# Refining a nanobody against a nucleotidyltransferase domain

The surface this nanobody covers belongs to a nucleotidyltransferase domain-containing protein from the Terrabacteria group. It combines a helix with exposed hydrophobic side chains, a neighbouring strand, and nearby loops, with acidic residues scattered among them. All structures and binding effects here come from computation, not measurement.

Target sequence: MDKRKNKRKIASRETIIRKLKEATASLEKEIKIDKVYLFGSYANGNPRDYSDVDVAVISPDFGKNFINETVFLMEFFHKTGLIVEPHVYTRDEYKEAIEGTFLYDEVIQKGITI

Starting nanobody: QVQLVESGGGLVQAGGSLRLACIASGRISSNLIMAWFRQAPGKEREFVAAIDWSSGKAYYGESVKGRFTISRDNAKNTVYLQMNRLKPEDTAVYFCAAFQIVRDSLGNRFLSRFWGQGTQVTVSS

Co-folded model of the target and the binder:
Amino acid sequence: MDKRKNKRKIASRETIIRKLKEATASLEKEIKIDKVYLFGSYANGNPRDYSDVDVAVISPDFGKNFINETVFLMEFFHKTGLIVEPHVYTRDEYKEAIEGTFLYDEVIQKGITI
Amino acid sequence: QVQLVESGGGLVQAGGSLRLACIASGRISSNLIMAWFRQAPGKEREFVAAIDWSSGKAYYGESVKGRFTISRDNAKNTVYLQMNRLKPEDTAVYFCAAFQIVRDSLGNRFLSRFWGQGTQVTVSS
Repeated sequence: MDKRKNKRKIASRETIIRKLKEATASLEKEIKIDKVYLFGSYANGNPRDYSDVDVAVISPDFGKNFINETVFLMEFFHKTGLIVEPHVYTRDEYKEAIEGTFLYDEVIQKGITI
Repeated sequence: QVQLVESGGGLVQAGGSLRLACIASGRISSNLIMAWFRQAPGKEREFVAAIDWSSGKAYYGESVKGRFTISRDNAKNTVYLQMNRLKPEDTAVYFCAAFQIVRDSLGNRFLSRFWGQGTQVTVSS
């Protein structure tokens, strides 16, 4: 018996990466970008239900008001059609990342560079 | 952990108004962004509006700017979406979202995210 799938589609990791690369190219027209990482369930291949796409953006332009910077990224990434959870990091936070921190362990070590 | 409960959805004629509410409970920090997203049948989820909890600064998607207003009531831990001049294309399930920005003892910054179950808004022509 054919069961209709009631859950939302989980986008493939390949599709996510492609859309993020396109978005990053456009974002670079607005701000300076040091690095962009895909991390979390889509990076590790274990997305669940309707998982948000975890994206870290490292920029020397960040650090003035991270709430505004987070909302800026939310509005920007919305245009891709992805539900992106943006994570704002400064250049200094990236340089200072060490083993045992979330940025080092989950983003830098386990994430996929875009 | 934050729990979100939406209310205020329903059926309304084009040109009408509706007010959605989202009550947040649980562990809430001052670094909170509350937002509304919507999803129409066969479409991807769309950003509608967001509000910085502490400052009250509001942000809007282009398709709703000038028609929708996001606001909050700190005393009730509630965010509202006032939707005016509704159009059939505003028909969607509206989701409340909370983005809580936390720092751990090592200085890492990460975003804790929470979603409500959604409330249906239907705008008839």

Numbering runs sequentially along each chain, not by an antibody scheme, and residues belong to the nanobody unless marked as the target's. Each trial mutates the running best, initially the starting nanobody, and is compared with it. Mutations carry forward only when predicted binding improves.

## CDR2 and the middle of CDR3

In trial 1, the D52E and N108L change is predicted to be roughly neutral for binding. Glu52 rests against target Ile67, as the aspartate does. Leu108 gives up a hydrogen bond to target Thr101 but packs against target Glu93, Thr101 and Leu103, so added packing may offset the lost bond.

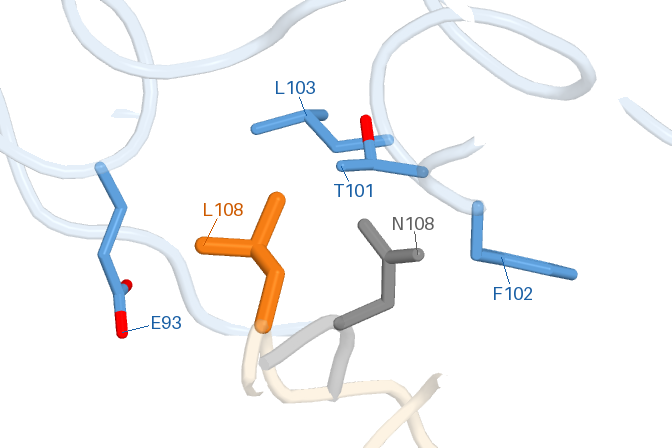
N108L beside target Glu93, Thr101 and Leu103, with the old side chain gray, the new one orange and target residues blue. In every panel, a dashed line is a polar contact in that particular model; the text goes by what most predictions agree on, which may be fewer bonds.

In trial 2, the computed verdict on K57Y with R103N is essentially unchanged binding. Lys57 only grazes target Asn68, and Tyr57 finds no lasting partner. Asn103 loses the arginine's salt bridge to target Glu93. That bridge may be dispensable, or balanced by new packing of Ala50 and Ile101 on the target helix.

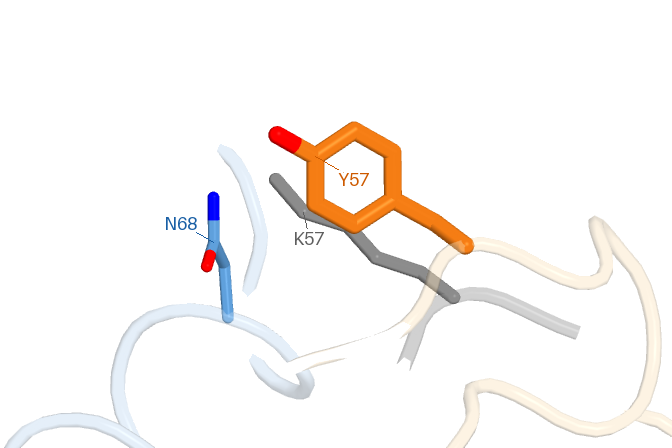
K57Y near target Asn68.

In trial 3, R109Q with F110G is predicted to weaken binding to the target. Arg109 lies against target Phe66, hydrogen-bonds to target Val88 and Tyr89, and forms a salt bridge with target Glu93, while Phe110 meets target Phe102. The variant cannot be placed reliably, but losing both a charge and an aromatic ring is a plausible cause.

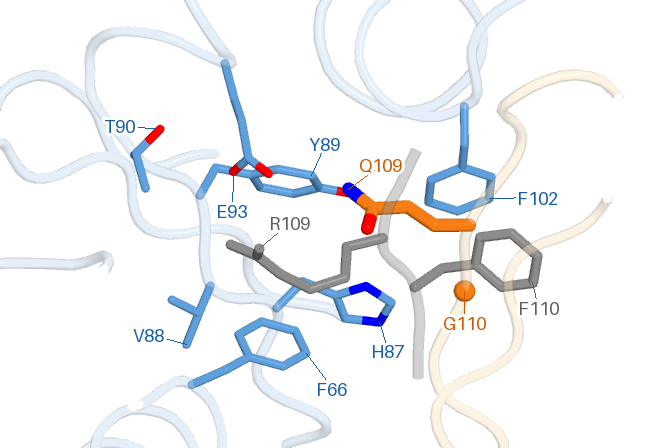
R109Q and F110G among target Phe66, Val88, Tyr89, Glu93 and Phe102.

In trial 4, the K57F and F110E change is expected to hurt binding. Its modelled position is uncertain, leaving only the old contacts as a guide. Glutamate seems a poor replacement for a ring against target Phe102, though K57F may share the blame.

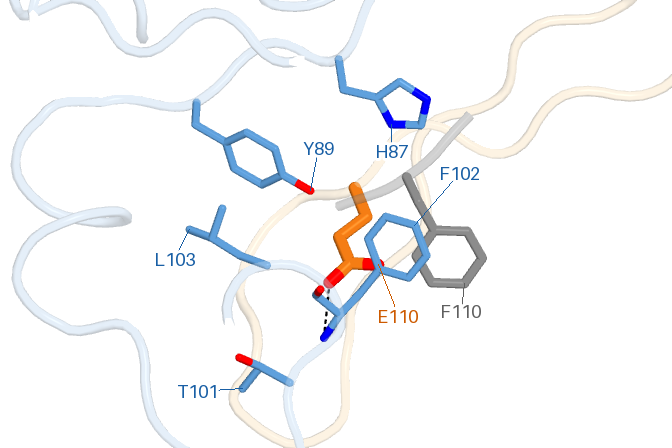
F110E near target His87, Tyr89 and Phe102.

In trial 5, the verdict on Y59D with L106I is reduced predicted binding. Tyr59 hydrogen-bonds to target Asn68 and covers target Val71, and Leu106 leans on target Thr101. No dependable arrangement emerges for the variant. Aspartate may lack the reach of tyrosine, or the branching of isoleucine may fit less well.

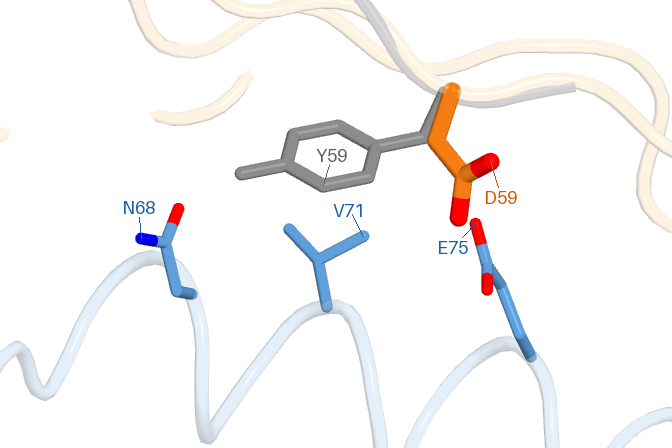
Y59D laid onto the earlier design's pose, with target Asn68, Val71 and Glu75.

In trial 6, L106R with N108M strengthens modelled binding to the target. Arg106 keeps the contact with target Thr101 and adds target Gly100. Met108 trades the hydrogen bond to target Thr101 for packing against target Tyr89, Thr101 and Leu103. The nanobody shifts, gaining contacts on the target helix and losing others, including that of Phe110 with target Phe102. Long, flexible side chains may follow this target loop better, and both mutations enter the running best.

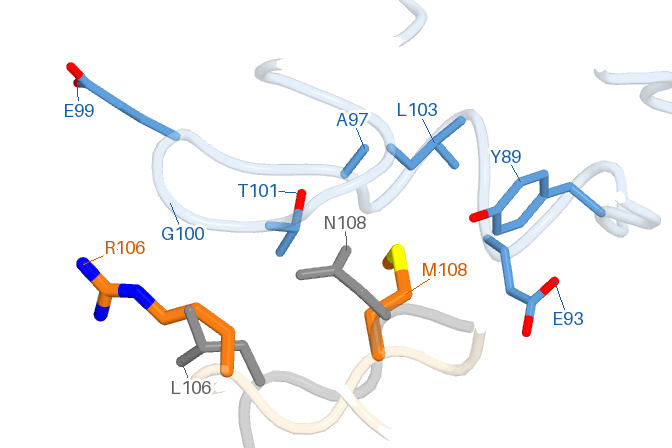
L106R and N108M with target Tyr89, Gly100, Thr101 and Leu103.

## CDR contacts along the target's helix and strand

In trial 7, the I101L and R109E change is predicted to hurt binding severely. Ile101 sits against target Phe66 and Ile67, and Arg109 pairs with target Glu93. The new contacts cannot be read with confidence, but an acid facing that glutamate would probably repel it, and leucine may also disturb the helix packing.

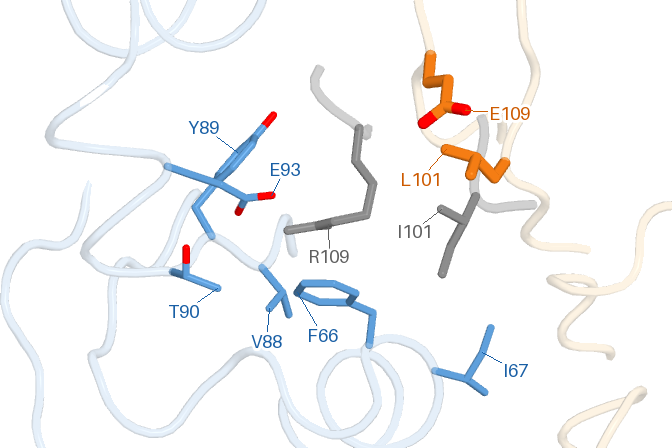
I101L and R109E overlaid on the earlier design's pose, near target Phe66, Ile67 and Glu93.

In trial 8, the computed verdict on F99Y with I101F is reduced binding. Phe99 touches target Met74, along the same helix that Ile101 contacts. Both mutations add bulk, so crowding is a reasonable guess, although there is no trustworthy model of the complex to confirm it.

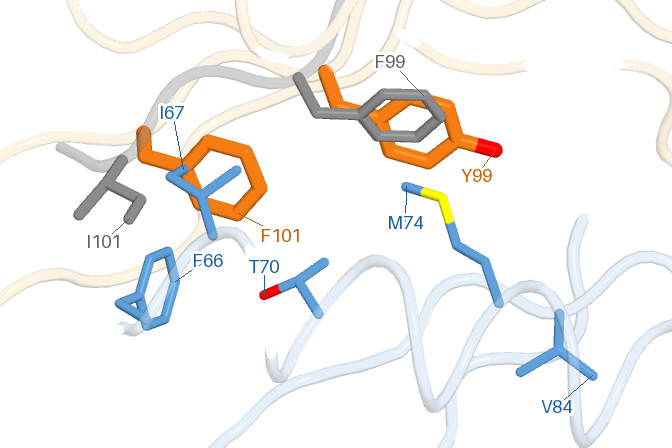
F99Y and I101F beside target Phe66, Ile67, Thr70 and Met74.

In trial 9, Y59L, D104Y and R113Q together greatly weaken predicted binding. In the running best, Tyr59 hydrogen-bonds to target Asn68, Asp104 to the backbone of target Phe102, and Arg113 forms salt bridges with target Asp52 and Glu85. The variant's placement is unresolved, and disturbing any of these polar contacts could contribute.

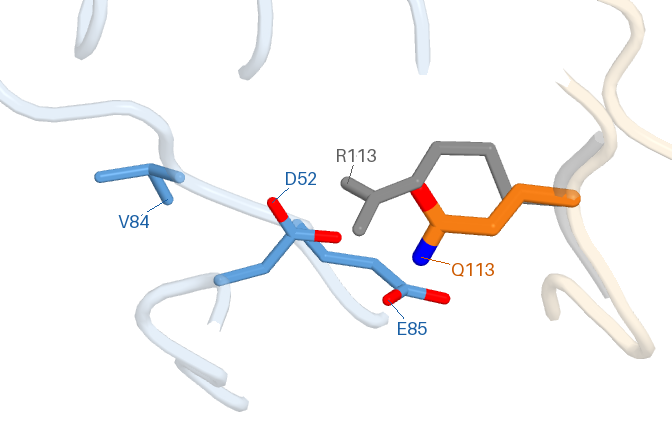
R113Q laid onto the earlier design's pose, beside target Asp52 and Glu85.

In trial 10, the R109Y and R113L change is expected to hurt binding. Neither replacement can keep the salt bridges, from Arg109 to target Glu93 and from Arg113 to target Asp52 and Glu85. Perhaps nothing makes up for them, but the variant's geometry is too uncertain to tell.

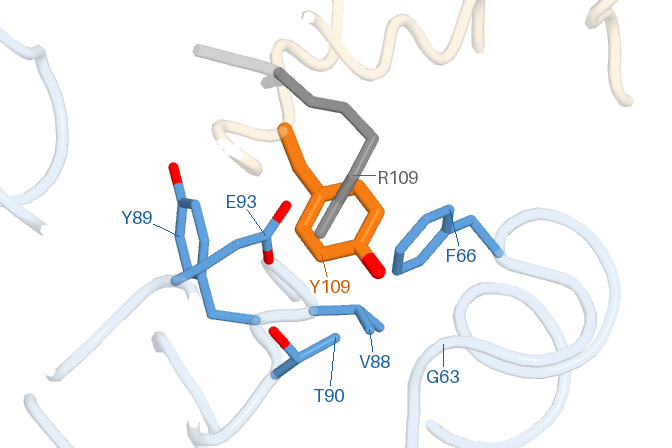
R109Y overlaid on the earlier design's pose, among target Phe66, Val88, Tyr89 and Glu93.

In trial 11, the modelled verdict on D52E with I101L is reduced binding. Glu52 still meets target Ile67, whereas Leu101 loses that residue and keeps only target Phe66. The nanobody moves, and Ala50 leaves target Val71. Since D52E is part of a neutral pair in trial 1, suspicion falls on leucine's shape, though its effect is not isolated.

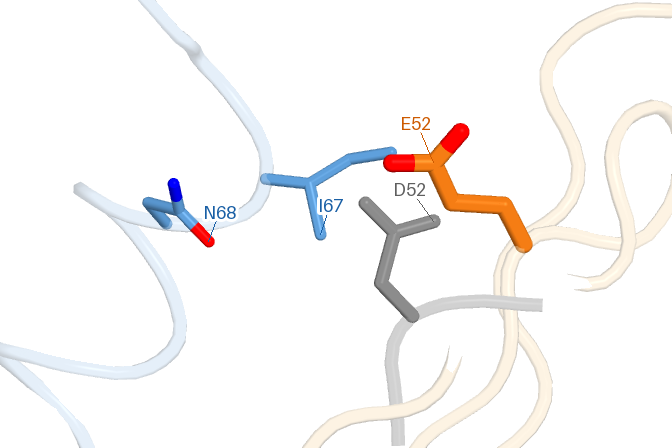
D52E next to target Ile67 and Asn68.

In trial 12, S105R, S112K and R113Y together are predicted to strengthen binding greatly. Arg105 only brushes target Glu99 and Gly100, and Lys112 has no stable contact. Tyr113 gives up the arginine's salt bridges but lies against target Met74, Glu85, Pro86 and His87, and hydrogen-bonds to that proline's backbone. As the nanobody shifts, Phe37 reaches target Met74 and Tyr59 loses its hydrogen bond. A ring with a polar tip may suit this site better than a charge does. All three mutations join the running best.

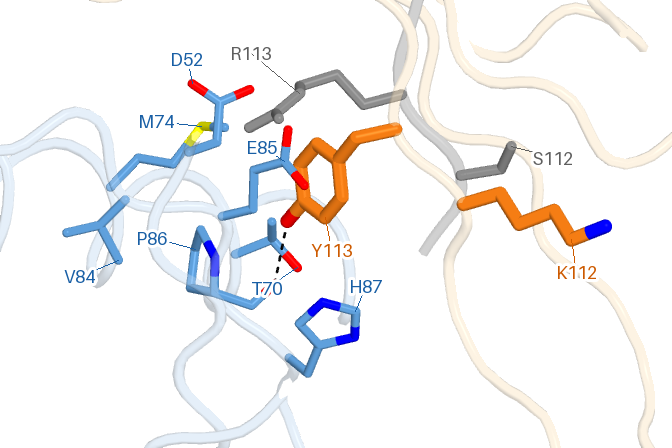
R113Y and S112K with target Met74, Glu85, Pro86 and His87.

In trial 13, the Y59K, I101R and D104H change hurts computed binding. Lys59 loses the tyrosine's contact with target Ile67, Arg101 stays on target Phe66, and His104 preserves the bond to the backbone of target Phe102. The pose moves, and Arg106 lets go of target Glu99 and Gly100. That loss, or new charges beside the hydrophobic helix, may be responsible.

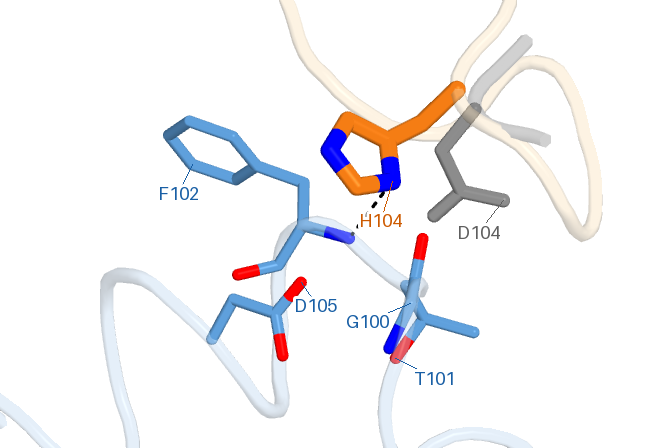
D104H near target Gly100, Thr101 and Phe102.

In trial 14, the verdict on F99L is improved predicted binding. Phe99 presses against target Met74, whereas Leu99 only skims target Thr70 and Met74, and Phe37 gains contact with target His78. Leucine's own contacts do not explain the gain, but a smaller side chain may let its neighbours settle. F99L carries forward.

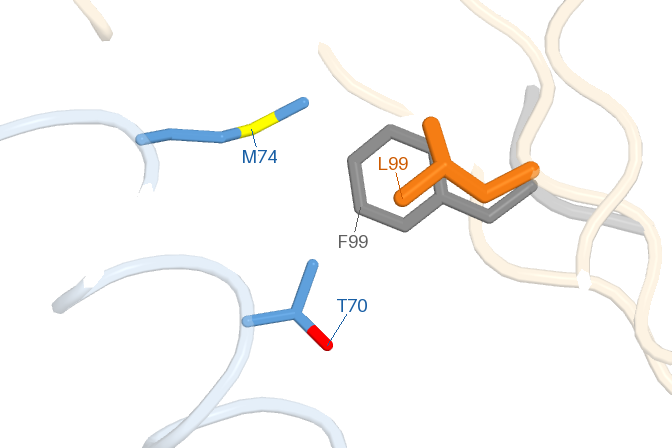
F99L beside target Thr70 and Met74.

In trial 15, Y113N is predicted to weaken binding to the target sharply. Asn113 touches and hydrogen-bonds to target Glu85, but loses target Met74, Pro86 and His87, along with the backbone bond. This lone mutation isolates the tyrosine's importance, and suggests that a small polar group cannot replace a ring spanning helix and strand.

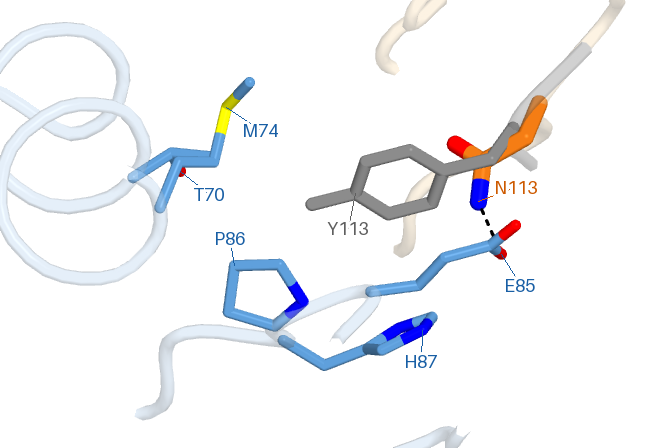
Y113N among target Met74, Glu85, Pro86 and His87.

## Around target Phe66 and Phe102

In trial 16, the R109I and F110W change is expected to hurt binding. Ile109 still touches target Phe66, and Trp110 still meets target Phe102. However, the salt bridge to target Glu93 and the backbone hydrogen bond to target Tyr89 disappear, as does the bond from Trp115 to target Asp52. Hydrophobic packing alone appears not to replace them.

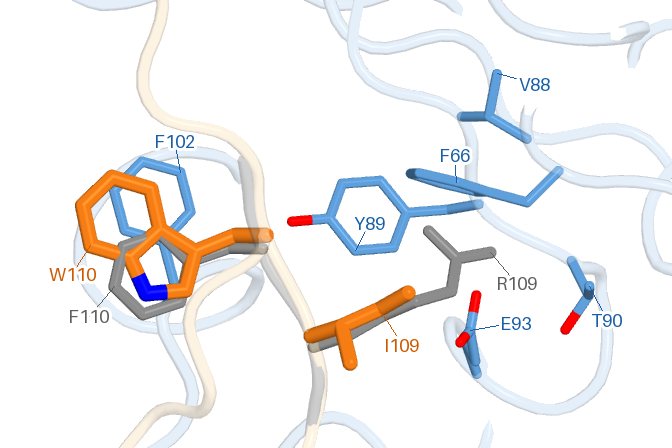
R109I and F110W with target Phe66, Tyr89, Glu93 and Phe102.

In trial 17, the computed verdict on Y59V, D104I and R105K is greatly reduced binding. Val59 keeps target Ile67 but not target Asn68. Neither Ile104 nor Lys105 holds a lasting contact, so the bond to the backbone of target Phe102 is gone, and Arg106 also releases target Glu99, Gly100 and Thr101. This stretch of CDR3 seems to lose its grip on the target loop.

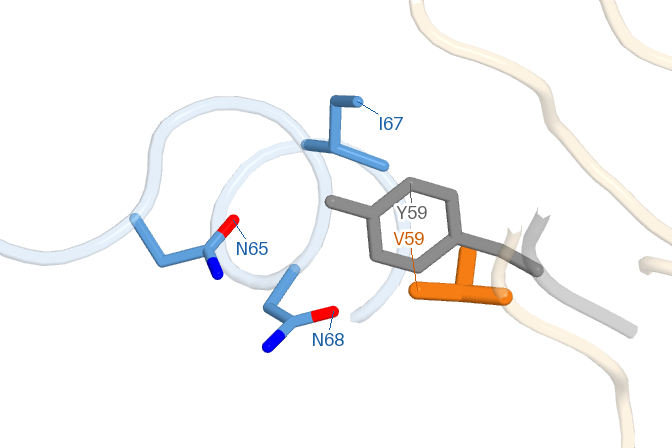
Y59V near target Asn65, Ile67 and Asn68.

In trial 18, N31I with L111S strengthens predicted binding to the target. Position 31 makes no persistent contact before or after. Leu111 rests on target Phe66, while Ser111 only grazes target Phe66 and His87. Elsewhere, Glu46 and Phe47 gain target His78 as Phe37 loses it, and Ala50 regains target Val71. The mutated residues' contacts do not explain the result, so the benefit may be indirect. Both mutations are kept.

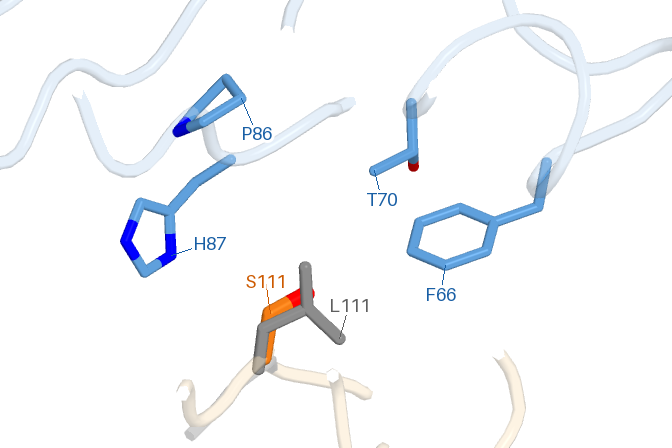
L111S beside target Phe66, Thr70, Pro86 and His87.

## The whole interface

The overall best design carries N31I, F99L, S105R, L106R, N108M, L111S, S112K and R113Y. Its predicted binding is far better than that of the starting nanobody, and its interface is modelled with confidence.

Final nanobody: QVQLVESGGGLVQAGGSLRLACIASGRISSILIMAWFRQAPGKEREFVAAIDWSSGKAYYGESVKGRFTISRDNAKNTVYLQMNRLKPEDTAVYFCAALQIVRDRRGMRFSKYFWGQGTQVTVSS

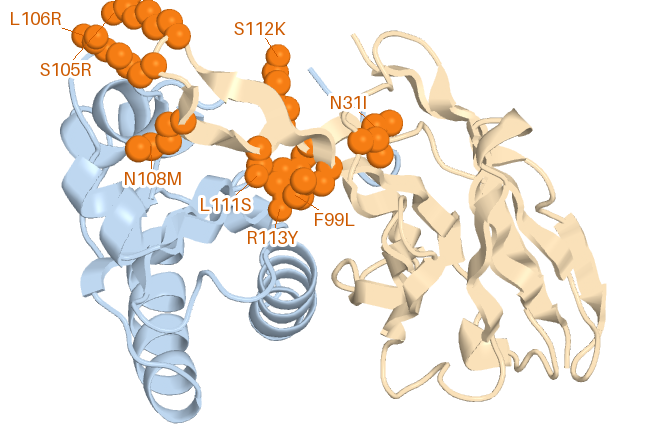
The final complex, with the target pale blue, the nanobody pale orange and side chains that differ from the start as orange spheres.

The predictions favor an interface led by CDR3. The clearest preference is for tyrosine at 113, packing between target Met74 and the strand while bonding to the backbone of target Pro86. At 99, leucine is favored over the larger phenylalanine.

Other preferences rest on grouped mutations and are less certain. Arginine at 109 offers both packing on target Phe66 and a charge for target Glu93. The target loop from Glu99 to Leu103 appears to suit backbone hydrogen bonds from Asp104 and Arg106, a flexible hydrophobic side chain at 108, and an aromatic ring at 110. Ile101 and Tyr59 cover the target helix, helped by framework Phe37 and Phe47.

The predictions argue against a small polar residue at 113, replacing Arg109, removing the ring at 59 or 110, and adding bulk or charge at 101. Although this target surface carries several acids, the favored design relies mostly on well-fitted packing and hydrogen bonds to the target's backbone.